# Nanobody variants against a Brevundimonas gene transfer agent family protein

Target sequence: MSDDRRGVVELPLGDRTIPLRFTWRAIDQLGRVGVIETLDLAASGKPGDMEALARLIVVASGGQVREEELLDGFGLPAAEAYLAVLKAWALASRRPSGVERAANPLIRLWTSLKTLWRRLFRSA

Starting nanobody, numbered sequentially: QLQLVESGGGLVQAGGSMRLSCAASGSSTTYVDGWHRQAPGKQRELVAAIEDRTTYYDDSVKGRFTISRDNTKNTVYLQMNSLKVEDTAVYYCARVVFYRGKKVYWGQGTQVTVSS

Folding the sequences together gives this model.
Amino acid sequence: MSDDRRGVVELPLGDRTIPLRFTWRAIDQLGRVGVIETLDLAASGKPGDMEALARLIVVASGGQVREEELLDGFGLPAAEAYLAVLKAWALASRRPSGVERAANPLIRLWTSLKTLWRRLFRSA
Amino acid sequence: QLQLVESGGGLVQAGGSMRLSCAASGSSTTYVDGWHRQAPGKQRELVAAIEDRTTYYDDSVKGRFTISRDNTKNTVYLQMNSLKVEDTAVYYCARVVFYRGKKVYWGQGTQVTVSS
């Protein structure tokens, strides 16, 4: 079987390196809130922003790290972590071929990614 | 205090090219840079953004505009080719920096006018 590390972004956290990848299973875990809304909160500067960031990392890592390790541990580099999550989301949302565009669920993710980029530059 | 200064705007004929520059004073190790534009009577819209090597372009400029960054000069560029009259706008440089949350810094804007 070929190496399936496509779409993985490595996030250094202390002495560990945590792989981040948004799979369908990861996205489904956030389904009611949506990845985009959670990323917007994580970038907002409002109460709950660090918890939102930690949850995205837990989900994207497939549970390789726990939320309390991120929030109560030393060294969550918020800017680097947020951008690693954003990059992992962008890779999961790569534009499909034109033939598959209309029927592909990843087209919905691509539309959400455009919204995320636009929201990134809005003040909190 | 981070400041952003745009330069390079002006008048250009349709089909022409222009390069905008945005010099940043101060630095951080991780940030997102973007170019926005505001045409008369319209809201400000994101044109292009760059994070490290990952880029975003609005569909209206994809294939014609290129965002890039020179880290040694702390400067972000927007190369605009095949310019159209509808590209006429004030172009703003912006930088998103994370420090206890999100902070967005804006430049003063530079006018780009594309004549037919």

All structures and binding outcomes here are computed predictions, and experiments might show something different.

## CDR2 and the neighbouring loops

Q: Would T54V make the nanobody bind any differently from the starting design?

A: No, predicted binding is essentially the same. Valine replaces a hydroxyl with a methyl in CDR2, but neither version has a reliable pose from which to read contacts. The start remains the working design.

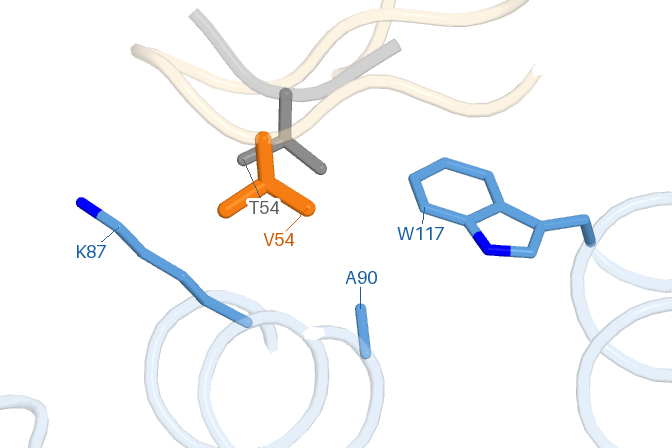
T54V near target K87, A90 and W117, with the old side chain gray, the new one orange and target residues blue. The close-ups each come from a single predicted structure, whose polar contacts are dashed; only those that persist from model to model count as bonds in the text.

Q: Do T29A, T54L and F98I together hold the target more firmly?

A: No, about as firmly in the prediction. Binder L54 lies against target K87, A90 and W117, and binder I98 against target A79, Y82 and L83, while binder A29 makes no consistent contact. These contacts bring no clear advantage, and the changes are dropped.

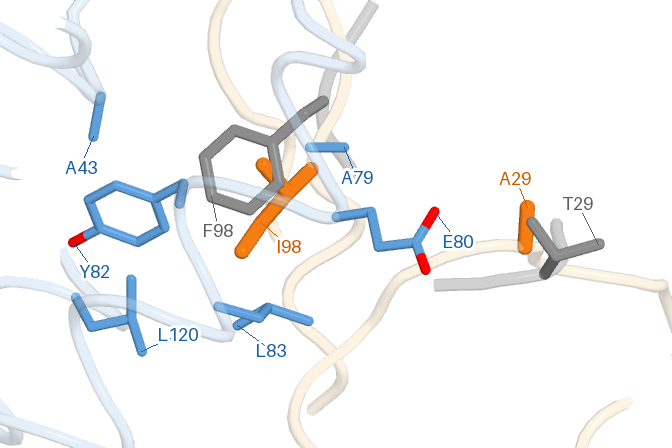
F98I and T29A, with target A79, Y82, L83 and L120.

Q: How should Y56F rank against the working design?

A: Level with it in predicted binding. This CDR2 change removes a hydroxyl and keeps the aromatic ring. Neither version is placed with confidence, so the hydroxyl's role is unclear. Tyrosine stays.

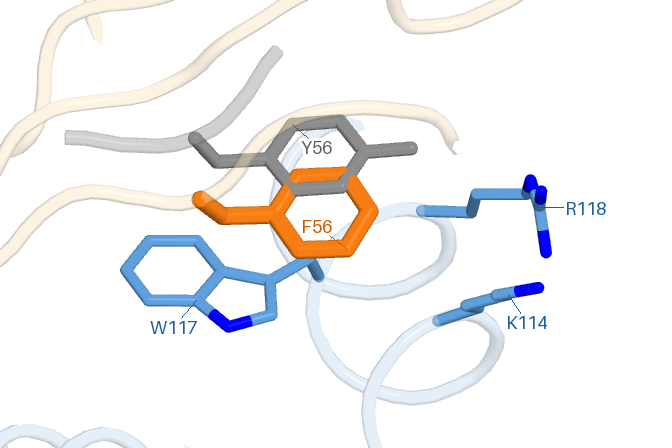
Y56F, with target K114, W117 and R118.

## CDR3 and the bases of the loops

Q: Is G34I worth synthesizing for tighter binding?

A: No, it is predicted to bind worse and is set aside. A branched side chain at the end of CDR1 might crowd its neighbours or restrict the backbone, though there is no dependable pose to confirm this.

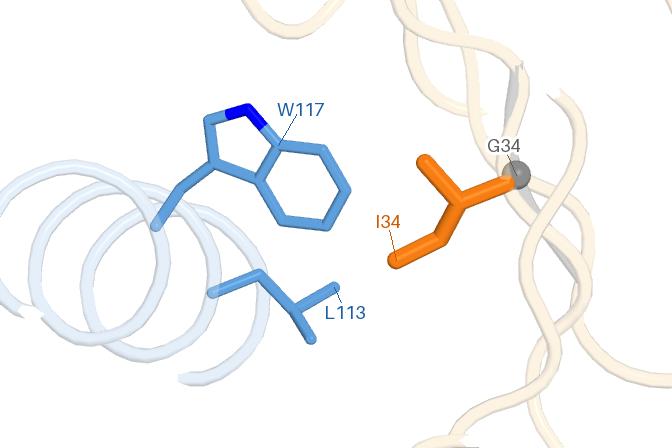
G34I near target L113 and W117, with the old binder overlaid on the new pose.

Q: Does A49V with A94R leave binding intact?

A: No, the pair impairs predicted binding, so both alanines stay. It adds bulk in CDR2 and a long, charged side chain at the base of CDR3. Either could be responsible, and no reliable contacts distinguish them.

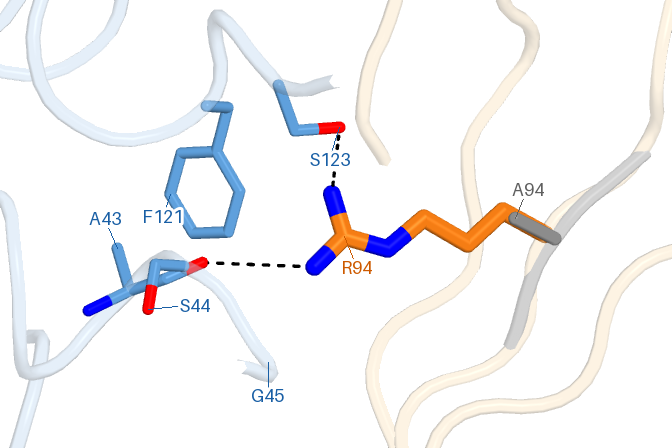
A94R near target A43, S44 and F121, with the old binder overlaid on the new pose.

Q: Would K102T alter how the nanobody binds?

A: Yes, it is expected to bind more weakly. Threonine lacks the reach and positive charge of this CDR3 lysine, but the poses are too uncertain to identify a lost partner. Lysine is retained.

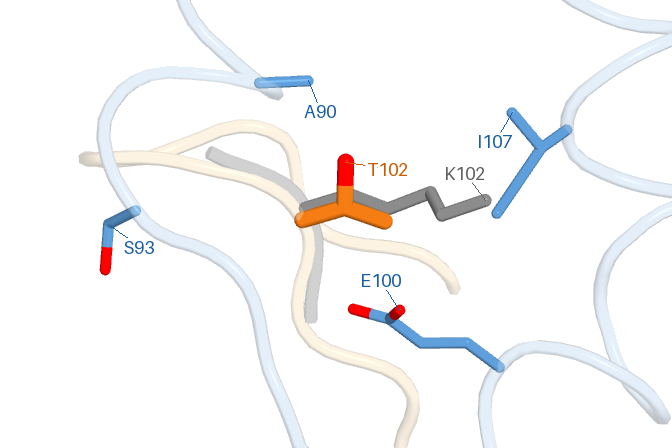
K102T near target A90, S93 and E100, with the old binder overlaid on the new pose.

Q: Do A94L and F98L give a firmer hold than the working design?

A: No, the modelled hold is less firm, and neither is kept. One CDR3 position grows while another loses its aromatic ring. Without a trustworthy pose, the cause remains open.

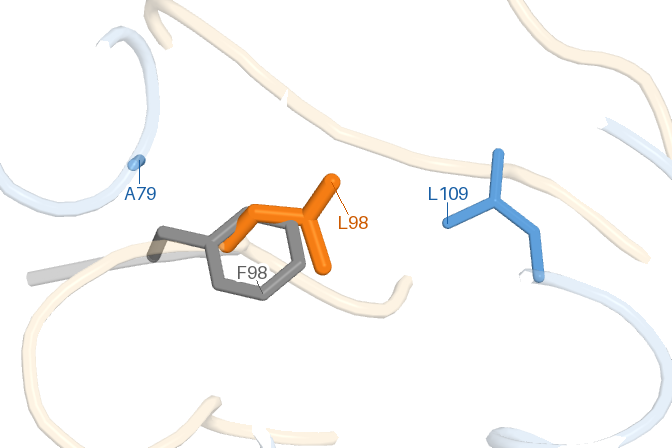
F98L near target A79 and L109, with the old binder overlaid on the new pose.

Q: Where does G34Y rank against the working design?

A: Below it in predicted binding, again with no settled pose. Both tyrosine and isoleucine do worse than glycine, which suggests that binder position 34 has little room or needs a flexible backbone. Glycine stays.

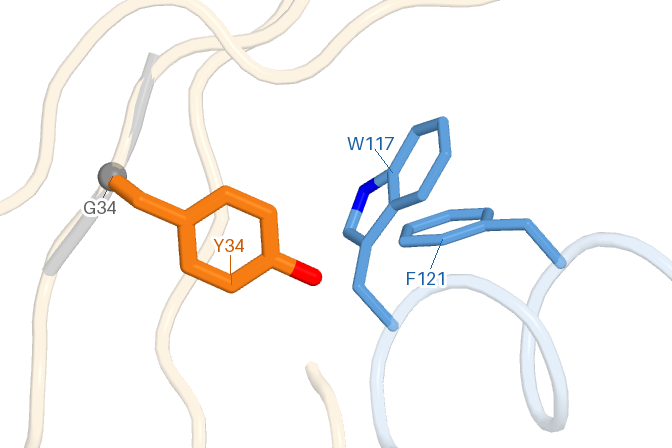
G34Y near target W117 and F121, with the old binder overlaid on the new pose.

Q: Is V96G worth making if the goal is tighter binding?

A: No, its computed binding is worse. Glycine removes hydrophobic surface and may loosen CDR3, although no reliable contacts support either explanation. The start is still the working design.

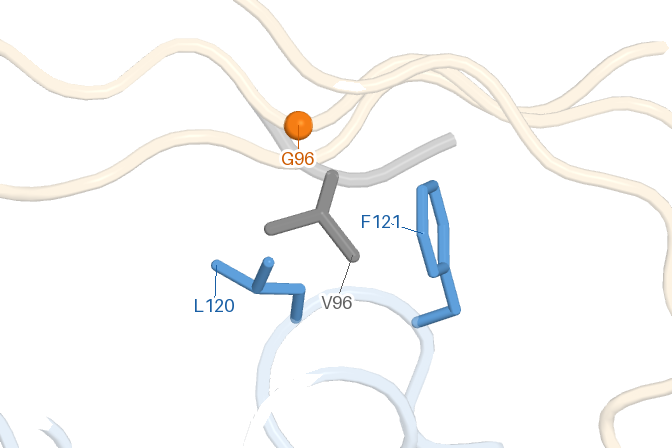
V96G, with target L120 and F121.

## Around target K87 and L120

Q: Does R53D with T54V leave binding intact?

A: Yes, and predicted binding improves, making this the working design. Where the start had no reliable pose, binder D53 now forms a salt bridge with target K87, and binder V54 rests against the same lysine. Since T54V alone made little difference, the charge reversal probably drives the gain, perhaps with help from valine. An arginine would tend to repel the lysine that aspartate attracts.

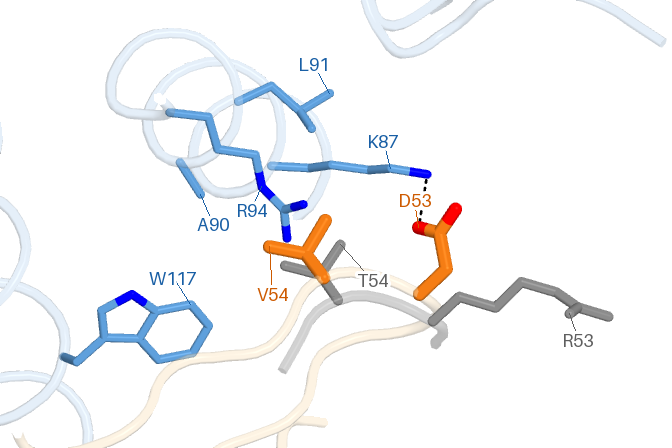
R53D and T54V, with target K87, A90, L91 and R94.

Q: Would K102F bind any differently from this working design?

A: Yes, far more weakly by prediction, so it is rejected. Binder K102 lies against target A43, shares a backbone-to-backbone hydrogen bond with it, and hydrogen bonds to the backbone of target R119 and L120. With phenylalanine, the pose becomes uncertain. Lysine's long, amine-tipped chain plausibly suits the exposed carbonyls near this helix end, a role that neither phenylalanine nor the shorter threonine could readily fill.

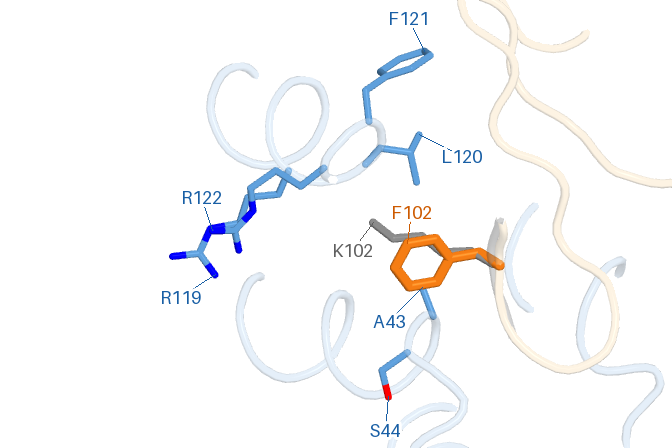
K102F near target A43, R119 and L120, with the variant overlaid on the earlier design's pose.

Q: Does E51L leave the target more firmly bound?

A: Yes, far more firmly in the prediction, and it joins the working design. Binder E51 only grazes target L83, K87 and W117, whereas leucine settles against target L86, K87 and W117. This patch appears to prefer a hydrocarbon side chain to a carboxylate that is costly to shield from water, even with a lysine nearby. The gain comes despite binder K102 losing its packing against target A43.

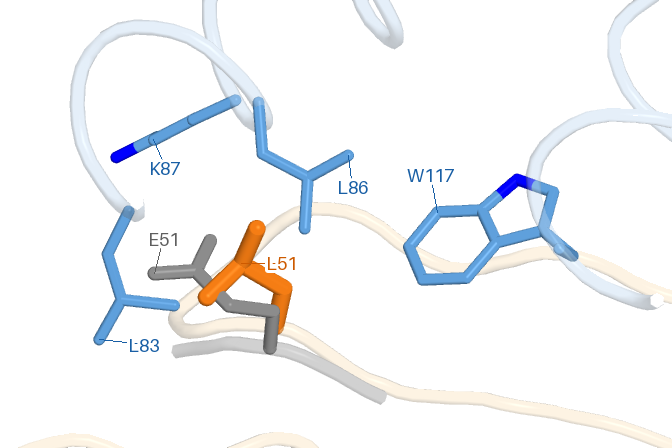
E51L, with target L83, L86, K87 and W117.

## The CDR1 and CDR3 surfaces

Q: How should the variant with T30N, Y31F and Y99G rank against the working design?

A: Above it in predicted binding, and all three changes carry forward. Binder N30 keeps threonine's contacts with target A79 and L83 but loses the one with E80. Binder F31, like the tyrosine, only brushes target L83. Binder Y99 had no stable partner, while glycine lightly touches target A78 and A79.

Elsewhere, binder L51 gains packing with target L83 and binder R100 with target M50, while binder V96 loses target L120. The loops may be settling into a better fit, but no single change can take the credit.

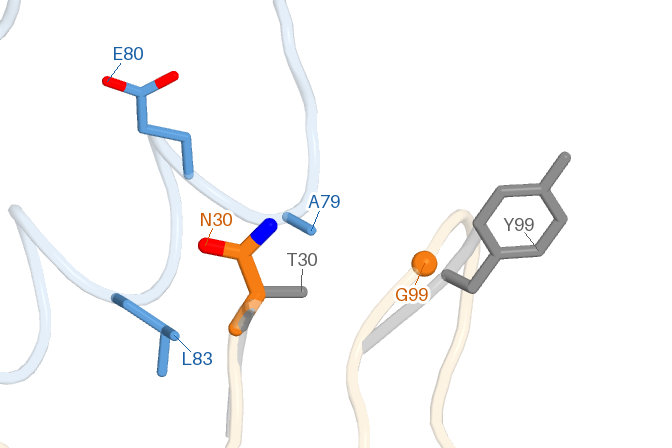
T30N and Y99G, with target A79, E80 and L83.

Q: Is R100L with V104E worth synthesizing for a tighter grip?

A: No, it is expected to bind worse and is not adopted. Binder R100 lies against target D49 and M50 and forms a salt bridge with that aspartate, whereas leucine finds no lasting partner. Binder E104 keeps valine's contact with target F121, adds packing with target R122, and hydrogen bonds to target S123 and the backbone of R122 and S123.

Binder V32 also gains target L120 and binder L51 gains target W117, while binder A49 loses target F121. The lost salt bridge may outweigh the added contacts, though neither change is tested alone.

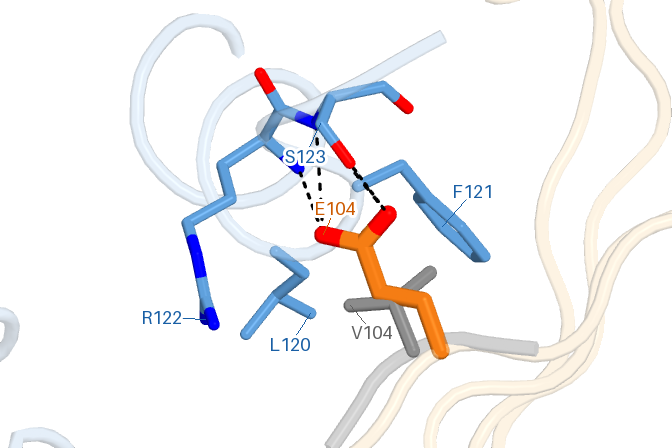
V104E, with target F121, R122 and S123.

Q: Do F98L, R100L and G101F leave binding intact?

A: No, they weaken modelled binding, and the working design stands. Binder F98 spans target A79, Y82, L83 and L120, of which leucine reaches only A79 and L83. Binder L100 again gives up target D49 and M50, and binder F101 loses glycine's faint contact with target A43, S44 and G45. Binder V32 and V96 both pick up target L120, apparently without making up the loss.

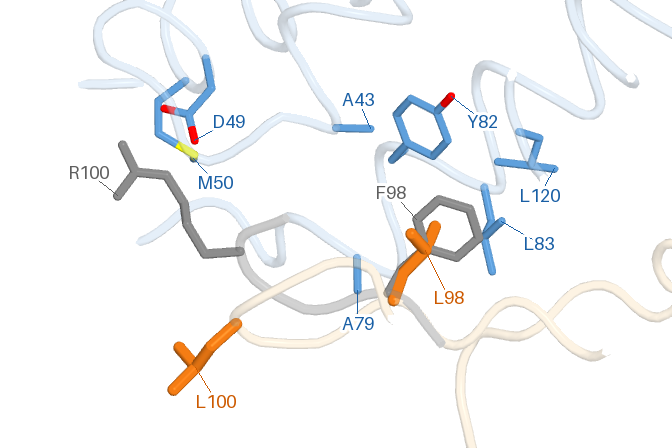
F98L and R100L, with target D49, M50, Y82 and L120.

Q: Would V32P, D33N and R100K together make any difference to binding?

A: Yes, predicted binding is weaker, so none is kept. Binder P32 trades valine's contacts with target W117 and F121 for target L83. Binder N33, like the aspartate, only skims target F121. Binder K100 keeps the positive charge but makes no stable contact, hinting that arginine's reach or forked tip matters.

Around them, binder N30 loses target A79 and L83, and binder L51 shifts from target L83 to W117. Binder F31 gains target L83, and binder V54 gains target A90. Proline may be reshaping CDR1, so the loss cannot be assigned to R100K alone.

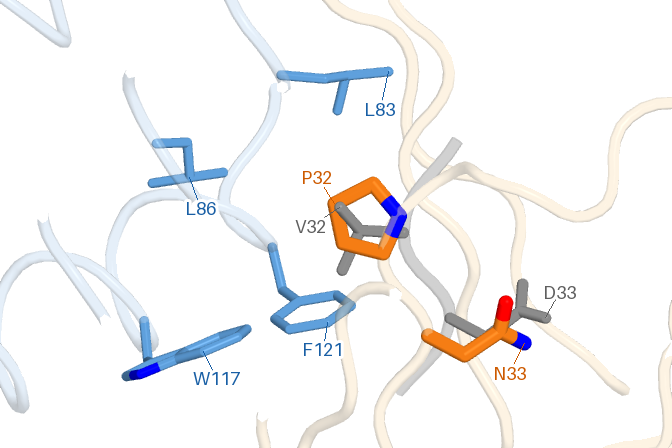
V32P and D33N, with target L83, W117 and F121.

## The whole interface

The best design carries T30N, Y31F, E51L, R53D, T54V and Y99G. It is predicted to bind far better than the start, with moderate confidence in its modelled interface.

Final sequence: QLQLVESGGGLVQAGGSMRLSCAASGSSTNFVDGWHRQAPGKQRELVAAILDDVTYYDDSVKGRFTISRDNTKNTVYLQMNSLKVEDTAVYYCARVVFGRGKKVYWGQGTQVTVSS

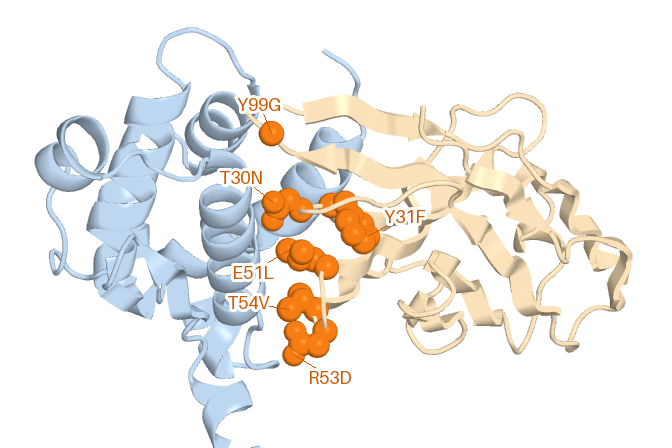
The final complex, with the target pale blue, the binder pale orange and side chains that differ from the start as orange spheres.

The predictions favor hydrophobic packing along the target's helices. Binder L51 covers target L83, L86 and K87, and aromatic binder F98 spans target A79, Y82, L83 and L120. Target W117 and F121 are surrounded by binder V32, H36, L46, A49, Y56, A94, V96 and V104. Binder N30, F31 and G99 are favored as a group.

Around this core, the predictions favor complementary charges: binder D52 and D53 with target K87, binder D58 with target R118, binder D59 with target K114, and binder R100 with target D49. Binder K102 supplies hydrogen bonds to the backbone of target R119, L120 and R122.

On the binder, they argue against glutamate at 51, bulk at 34, glycine at 96, and threonine or phenylalanine at 102. With less certainty, because the changes come in combinations, they also disfavor arginine at 53, larger side chains at 94 and replacing R100.